# Nanobody swaps against an archaeal MPN domain-containing protein

Target, an archaeal MPN domain-containing protein: MSWKIKKNVLDSILAFSKSFYPNEFSALLFCDLDTHVIKDIYFLPGTYSNDHSAYLRLDLAPMSLSLVGSIHSHPTGKGKPSLADLNFFSSKDINIITYFPFCLDCYECYNSKGEKISLEIVD

Starting nanobody, numbered sequentially along its chain: QVQLVESGGGLVQAGGSLRLSCAASGFTISNLDMAWYRQAPGKEREWVAAISYDGGEIKYADSVKGRFTISRDNAKNTVYLQMNSLKPEDTAVYYCYVIRGGEYWGQGTQVTVSA

The two are predicted to dock like this:
């Protein structure tokens, strides 16, 4: 079964990944409960620099049924999950790794077991 | 200033080969990931290949896998794209690309593949 993501959301995570390069960008993925289309992201603490002005408190992150996944970037062009990535993926249905140069094809998706899965881009 | 200069483009028959070079000046590429993009007439620029700073990680677009090989020579401050089994669909301007406090593109080199 493939997951679906809004094009503007995928574009945003690739743009954020690029702007944070060579640093890692991380966020949570939220879907619409009716359509199961990924439509929102929520920045994680590892995403914020020393500035912290755009920093959202992790304790304010929604604990909801719409939280389905994660995204983080691999600045060295790797798409393959590390052992730490696999542990993080285990609680989420879909996990996206983006990689340099953060083009529209520059990502890979994994399920909670670290197995590759497909992602369909929708409007 | 930071400059990327591509060379090695030209006209080639389908099935032929070309080797593109991208020489960097004004900075050292040995700690930077590098990529190739291309833009066909009337189309948006698309990613072709990427290579990590140490050459240890290499990625290709599906359309070129098995035919193109990206490589780097950090001592010569240069990145290469070996293009084999060329098809008319590979006709495009080829650009090298780096992110170094901002995005940097070369001027491009034309590759034309005749049927």
């Amino acid at each position: 079964m493939s997951w679906k993501i809004k094009k503007n959301v995928l574009d945003s995570i690739l743009a954020f990944s690029k702007s944070f390069y060579p640093n890692e960008f991380s966020a949570l993925l939220f879907c619409d409960l009716d359509t199961h289309v990924i439509k929102d992201i929520y920045f994680l603490p590892g995403t914020y620099s020393n500035d912290h002005s755009a920093y959202l408190r992790l304790d304010l992150a929604p604990m909801s049924l719409s939280l389905v996944g994660s995204i983080h970037s691999h600045p060295t062009g790797k798409g393959k999950p590390s052992l730490a990535d696999l542990n993080f993926f285990s609680s989420k249905d879909i996990n996206i790794i983006t990689y340099f140069p953060f083009c529209l094809d520059c990502y890979e998706c994994y399920n909670s077991k670290g197995e590759k899965i497909s992602l369909e881009i929708v409007d | 200033q930071v400059q990327l200069v591509e060379s090695g483009g030209g006209l080639v028959q389908a099935g032929g080969s070309l080797r593109l070079s991208c020489a960097a000046s004004g900075f050292t590429i040995s700690n930077l990931d590098m990529a190739w993009y291309r833009q066909a007439p009337g189309k948006e620029r698309e990613w072709v290949a990427a290579i990590s700073y140490d050459g240890g990680e290499i990625k290709y677009a599906d359309s070129v896998k098995g035919r193109f090989t990206i490589s780097r020579d950090n001592a010569k401050n240069t990145v290469y794209l070996q293009m084999n089994s060329l098809k008319p669909e590979d006709t495009a301007v080829y650009y090298c690309y780096v992110i170094r406090g901002g995005e940097y593109w070369g001027q491009g080199t034309q590759v034309t593949v005749s049927a």

None of these binders has been made or tested; all structures and binding effects are predictions.

## A50→V and K59→E

Does pairing A50→V with K59→E tend to improve or spoil predicted binding?

Result: It tends to spoil it, so the starting design remains the running best. In CDR2, V50 keeps alanine's contact with target F100 and adds P101, while binder I99 reaches target F102. However, K59 rested against target Y99, and E59 only grazes target G77. That loss may outweigh the gains, though neither swap is tested alone.

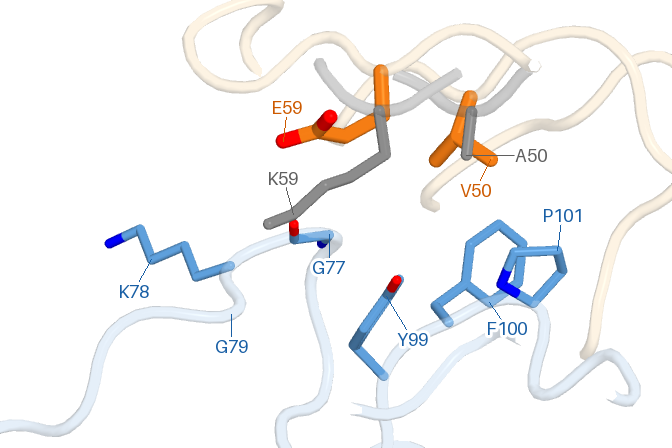
A50→V and K59→E near target G77, Y99, F100 and P101, with old side chains gray, new ones orange and target residues blue. Throughout, dashed lines are the polar contacts of just the one model drawn; the text goes by what most predictions agree on, which may be fewer bonds.

## M34→F and Y53→D

Is predicted binding enhanced by the mutant with M34→F and Y53→D?

Result: No, it is essentially unaltered, and neither swap is kept. Methionine and phenylalanine at CDR1 position 34 both just brush target F100. At CDR2 position 53, neither tyrosine nor aspartate holds a steady contact, so the interface has little to gain or lose.

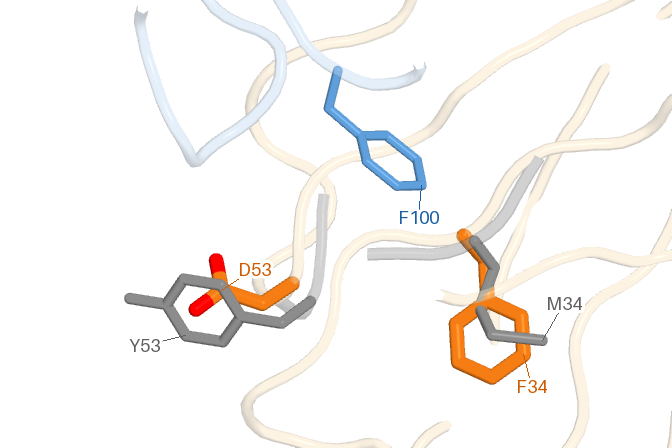
M34→F and Y53→D, shown with target F100.

## I58→T and K59→W

Could I58→T with K59→W boost the binder's predicted affinity?

Result: Yes, it likely boosts it greatly, and this mutant becomes the running best. CDR2 position 58 has no lasting target contact before or after. Next door, where lysine met only target Y99, W59 lies against G77, K78, Y99 and F100 and hydrogen-bonds to the F100 backbone. Tryptophan's broad ring and NH donor seem well suited to these loops, although T58 could help indirectly.

Elsewhere, binder D33 and E57 gain hydrogen bonds to the backbones of target G77 and K78, respectively, and binder I99 reaches target F102.

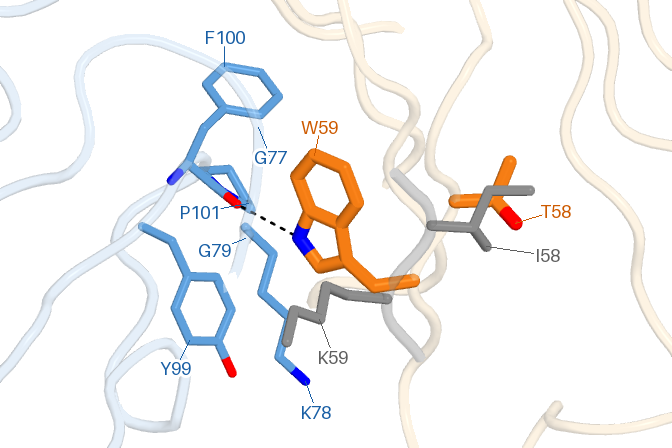
K59→W and I58→T beside target G77, K78, Y99 and F100.

## L32→P and Y97→F

Can the mutant with L32→P and Y97→F out-bind the running best in the model?

Result: No, it falls far short and is set aside. L32 in CDR1 only skimmed target Y21, while Y97 in CDR3 sat against target F100 and P101. The mutant cannot be placed reliably, so its contacts are unknown. Proline may distort the loop beside binder D33, but the change at 97 cannot be excluded.

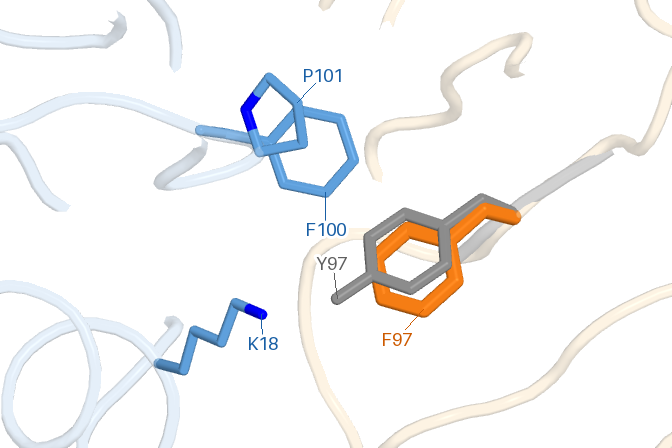
Y97→F laid onto the earlier design's pose, with target K18, F100 and P101.

## W59→Y and Y97→R

How is the computed favourability of binding affected by W59→Y and Y97→R?

Result: It goes down sharply, and the running best stands. No dependable binding arrangement emerges. Tyrosine may not reproduce W59's fit and its hydrogen bond to the target F100 backbone, while R97 would bring a charge to the nonpolar target pair F100 and P101. Either could be responsible.

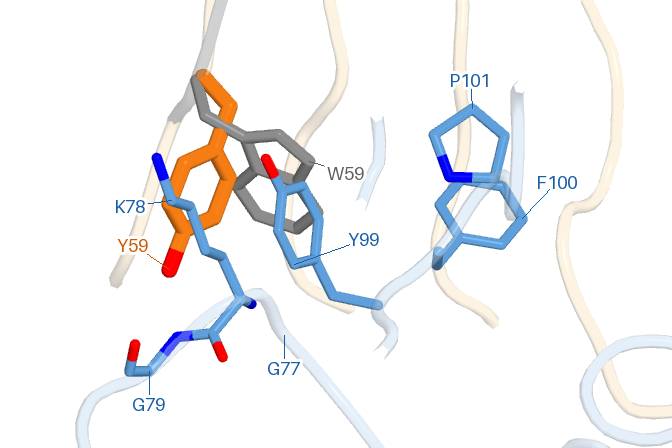
W59→Y laid onto the earlier design's pose, with target G77, K78, Y99 and F100.

## Y53→I and W59→P

Does Y53→I with W59→P improve predicted binding, or is it a liability?

Result: It's a liability, and both swaps are dropped. In the running best, Y53 leans on target T76, a contact I53 does not sustain. P59 retains only target Y99, lacking tryptophan's reach and any NH to donate to the F100 backbone. Binder D33 also loses its bond to target G77, suggesting that W59 helps seat its neighbours.

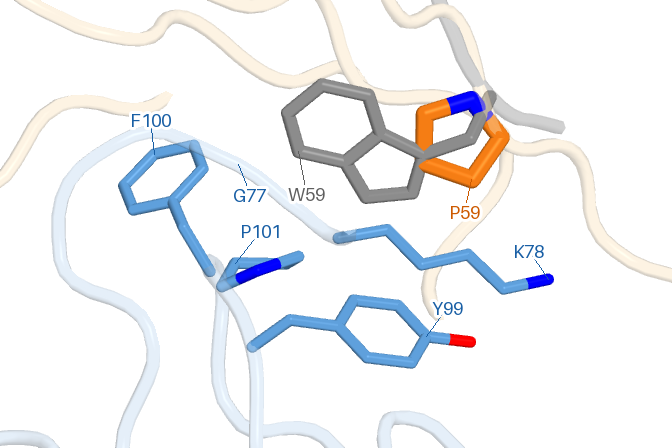
W59→P beside target G77, K78, Y99 and F100.

## D33→F and Y53→W

Does combining D33→F with Y53→W tend to improve or spoil modelled binding?

Result: It tends to spoil it badly, leaving the running best unchanged. D33 in CDR1 hydrogen-bonds to target Y21 and the G77 backbone while nestling against T76 and F100. A phenylalanine side chain cannot form such bonds, and W53 may crowd target T76. These remain inferences, since the mutant's position is uncertain.

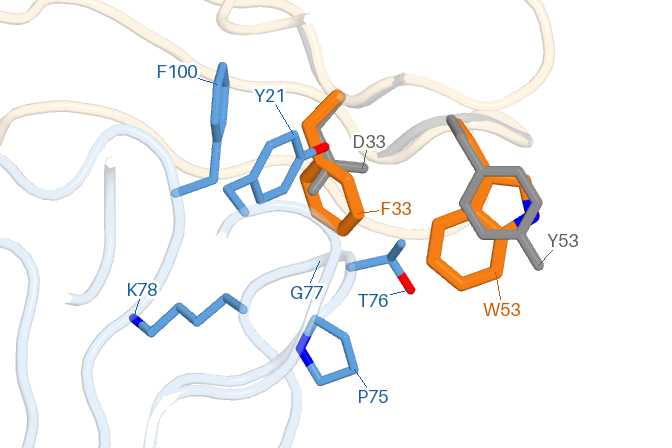
D33→F and Y53→W laid onto the earlier design's pose, with target Y21, T76, G77 and F100.

## A50→G and Y97→K

Is predicted binding enhanced by A50→G together with Y97→K?

Result: No, it is greatly diminished, and neither swap survives. The model finds no convincing complex. Both original residues touched target F100: glycine removes A50's methyl group, and lysine replaces Y97's ring with a charged chain. Together they plausibly strip away that residue's nonpolar surroundings.

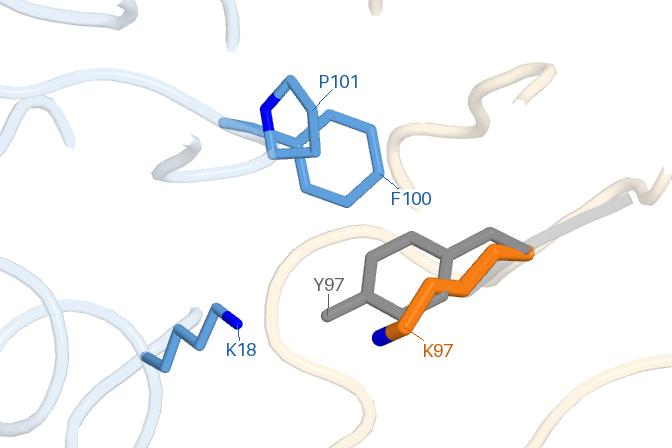
Y97→K laid onto the earlier design's pose, with target K18, F100 and P101.

## M34→V and Y97→M

Could M34→V with Y97→M boost predicted affinity?

Result: No, binding likely stays level, so the running best is retained. V34, like methionine, hardly meets target F100. M97 stays against F100 but gives up target P101. Position 97 therefore seems able to manage without a ring or hydroxyl when its side chain is sizeable and nonpolar. That casts more suspicion on proline in the earlier mutant with L32→P and Y97→F.

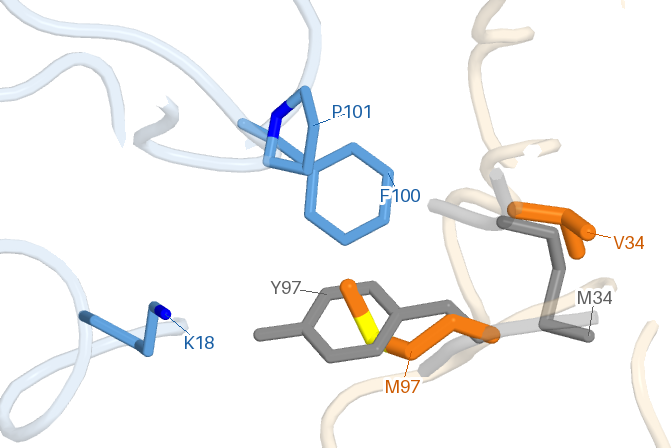
Y97→M and M34→V near target K18, F100 and P101.

## D33→T and Y53→G

Is the mutant with D33→T and Y53→G expected to out-bind the running best?

Result: No, it falls well short and is discarded, with no trustworthy placement on the target. Threonine can hydrogen-bond, but it is branched and uncharged and may not bridge target Y21 and G77 as D33 does. G53 also has no side chain to offer target T76.

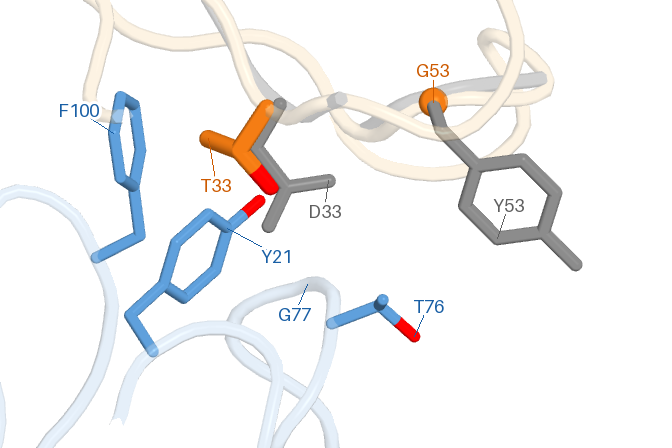
D33→T and Y53→G laid onto the earlier design's pose, with target Y21, T76, G77 and F100.

## D33→T and E103→R

How do D33→T and E103→R affect the computed favourability of binding?

Result: It drops steeply, and the running best holds. The binding arrangement is again unresolved. E103 in CDR3 formed a salt bridge with K18 on a target helix, which arginine would be expected to repel. Because D33→T also appears in the previous mutant, the charge reversal cannot be assigned the blame.

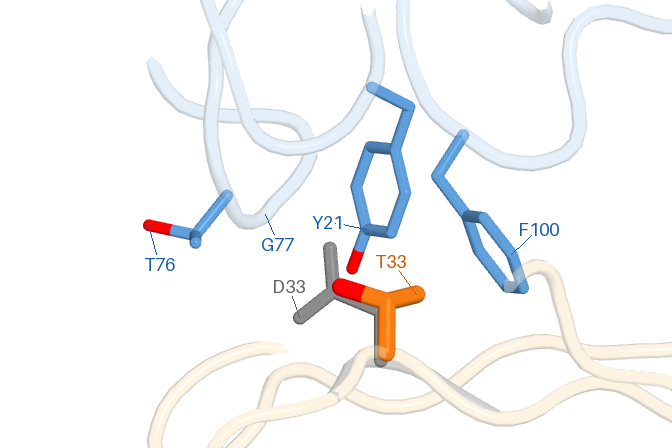
D33→T laid onto the earlier design's pose, with target Y21, T76, G77 and F100.

## Y53→R and E57→Q

Do Y53→R and E57→Q improve predicted binding, or are they a liability?

Result: Together they are a severe liability and are not kept. E57 in CDR2 lay along target K78 and hydrogen-bonded to the K78 and G79 backbone. Glutamine is a weaker acceptor, and R53 adds positive charge near the same lysine-bearing loop. Without a reliable model of the complex, this explanation is tentative.

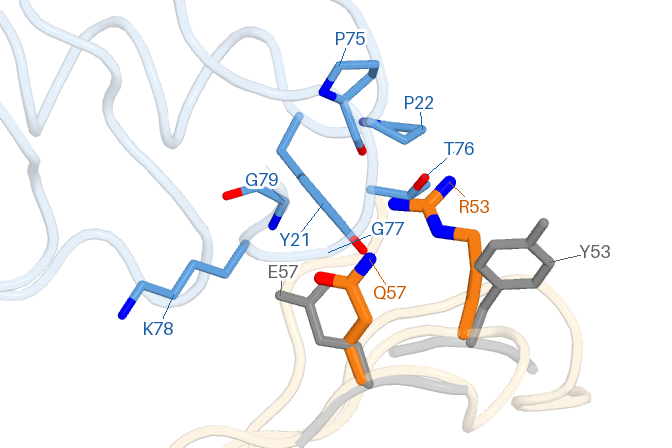
E57→Q and Y53→R laid onto the earlier design's pose, with target T76, G77, K78 and G79.

## E57→R and I99→H

Does the combination of E57→R and I99→H tend to improve or spoil predicted binding?

Result: It tends to spoil it severely, so the running best continues. The mutant has no well-defined position on the target. Arginine cannot take over E57's role as an acceptor for the target backbone. In CDR3, I99 fitted among target K18, Y21, F100 and F102, a largely aromatic patch that may suit polar histidine poorly.

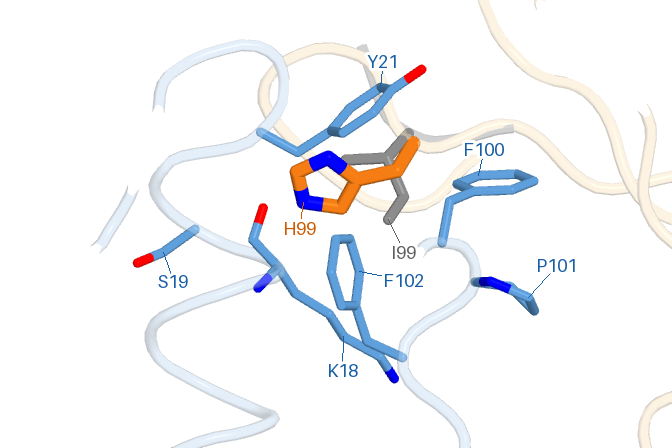
I99→H laid onto the earlier design's pose, with target K18, Y21, F100 and F102.

## D33→W and A35→V

Is modelled binding enhanced by the mutant with D33→W and A35→V?

Result: No, it is much diminished, and the mutant is passed over. No credible complex is found. Tryptophan replaces D33's compact carboxylate with a bulky ring, and valine may overfill the space where CDR1's A35 met target F100 and P101. Every mutant lacking D33 fares very poorly, though each carries another swap.

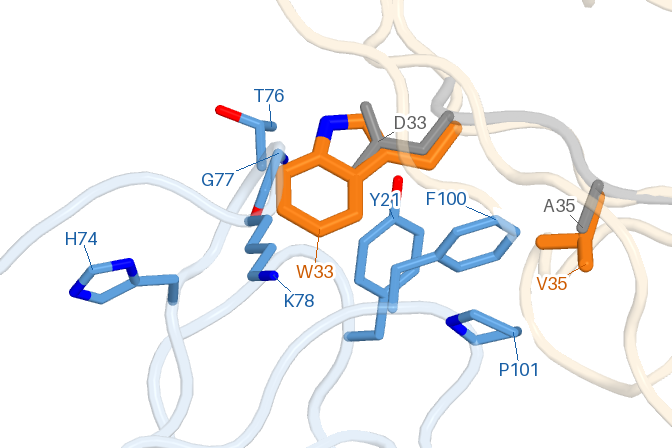
D33→W and A35→V laid onto the earlier design's pose, with target Y21, T76, F100 and P101.

## L32→Q and Y53→D

Could L32→Q with Y53→D boost predicted affinity?

Result: Yes, it likely does, and this mutant becomes the running best. Q32 gives up leucine's faint touch on target Y21, while D53 rests on target T76 just as tyrosine did. The contacts do not explain the gain. Y53→D brought no net benefit alongside M34→F in the starting design, so L32→Q or the changed background may matter.

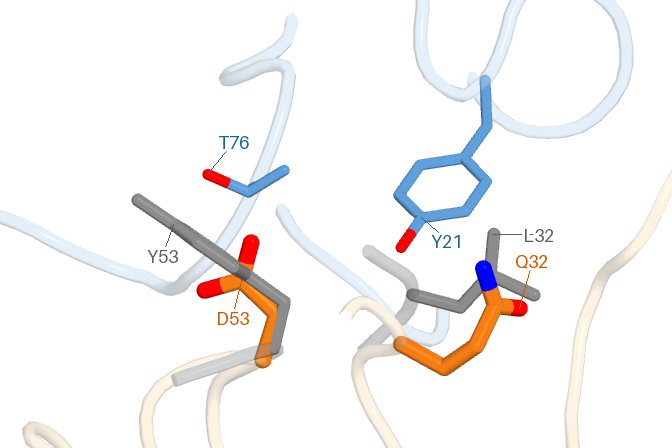
Y53→D and L32→Q near target Y21 and T76.

## T58→I and W59→K

Can the mutant with T58→I and W59→K out-bind the running best in the prediction?

Result: No, it falls far short, and the reversal is not kept. Position 58 still has no steady contact, and K59 meets only target Y99, losing G77, K78 and F100. Binder E57 gains a contact with target G77, but its hydrogen bond to the K78 backbone disappears, as does D33's to G77. This mirrors the earlier gain and points to W59, although 58 again changes with it.

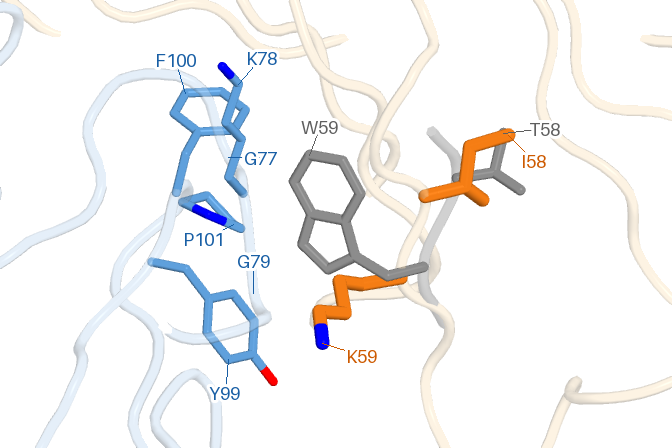
W59→K and T58→I beside target G77, K78, Y99 and F100.

## The final design

The best design overall carries L32→Q, Y53→D, I58→T and K59→W. It has a confidently modelled interface and is predicted to bind far better than the start.

Final sequence: QVQLVESGGGLVQAGGSLRLSCAASGFTISNQDMAWYRQAPGKEREWVAAISDDGGETWYADSVKGRFTISRDNAKNTVYLQMNSLKPEDTAVYYCYVIRGGEYWGQGTQVTVSA

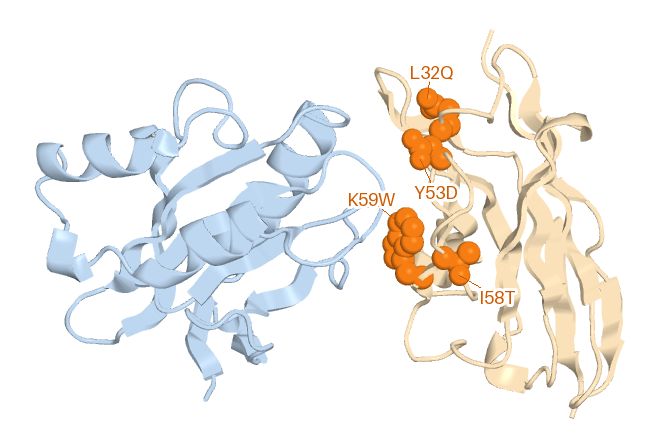
The final complex, with the target pale blue, the binder pale orange and side chains that differ from the start as orange spheres.

## What does this target want from a binder?

The predictions favour a nonpolar cradle around target F100 and P101. The binder supplies small A35 and A50, aromatic Y97 (methionine seems tolerable) and aliphatic I99, which also meets target Y21 and F102. Framework Y37 and W47, never swapped, cover target P101, with W47 extending to C103 and C106.

They also favour tryptophan at binder position 59, spanning the target's G77–K78 and Y99–F100 stretches and bonding to the F100 backbone. Acidic binder residues complete the interface: D33 for target Y21 and G77, E57 for the K78–G79 backbone, and E103 for K18. Binder Q32, D53 and T58 accompany predicted gains without a clear individual role, and position 34 appears permissive.

The predictions disfavour replacing binder D33, E57 or W59, or placing positive charge at 97. They also caution against proline at 32, histidine at 99, arginine at 103 and resizing A35 or A50, though each warning rests on paired swaps.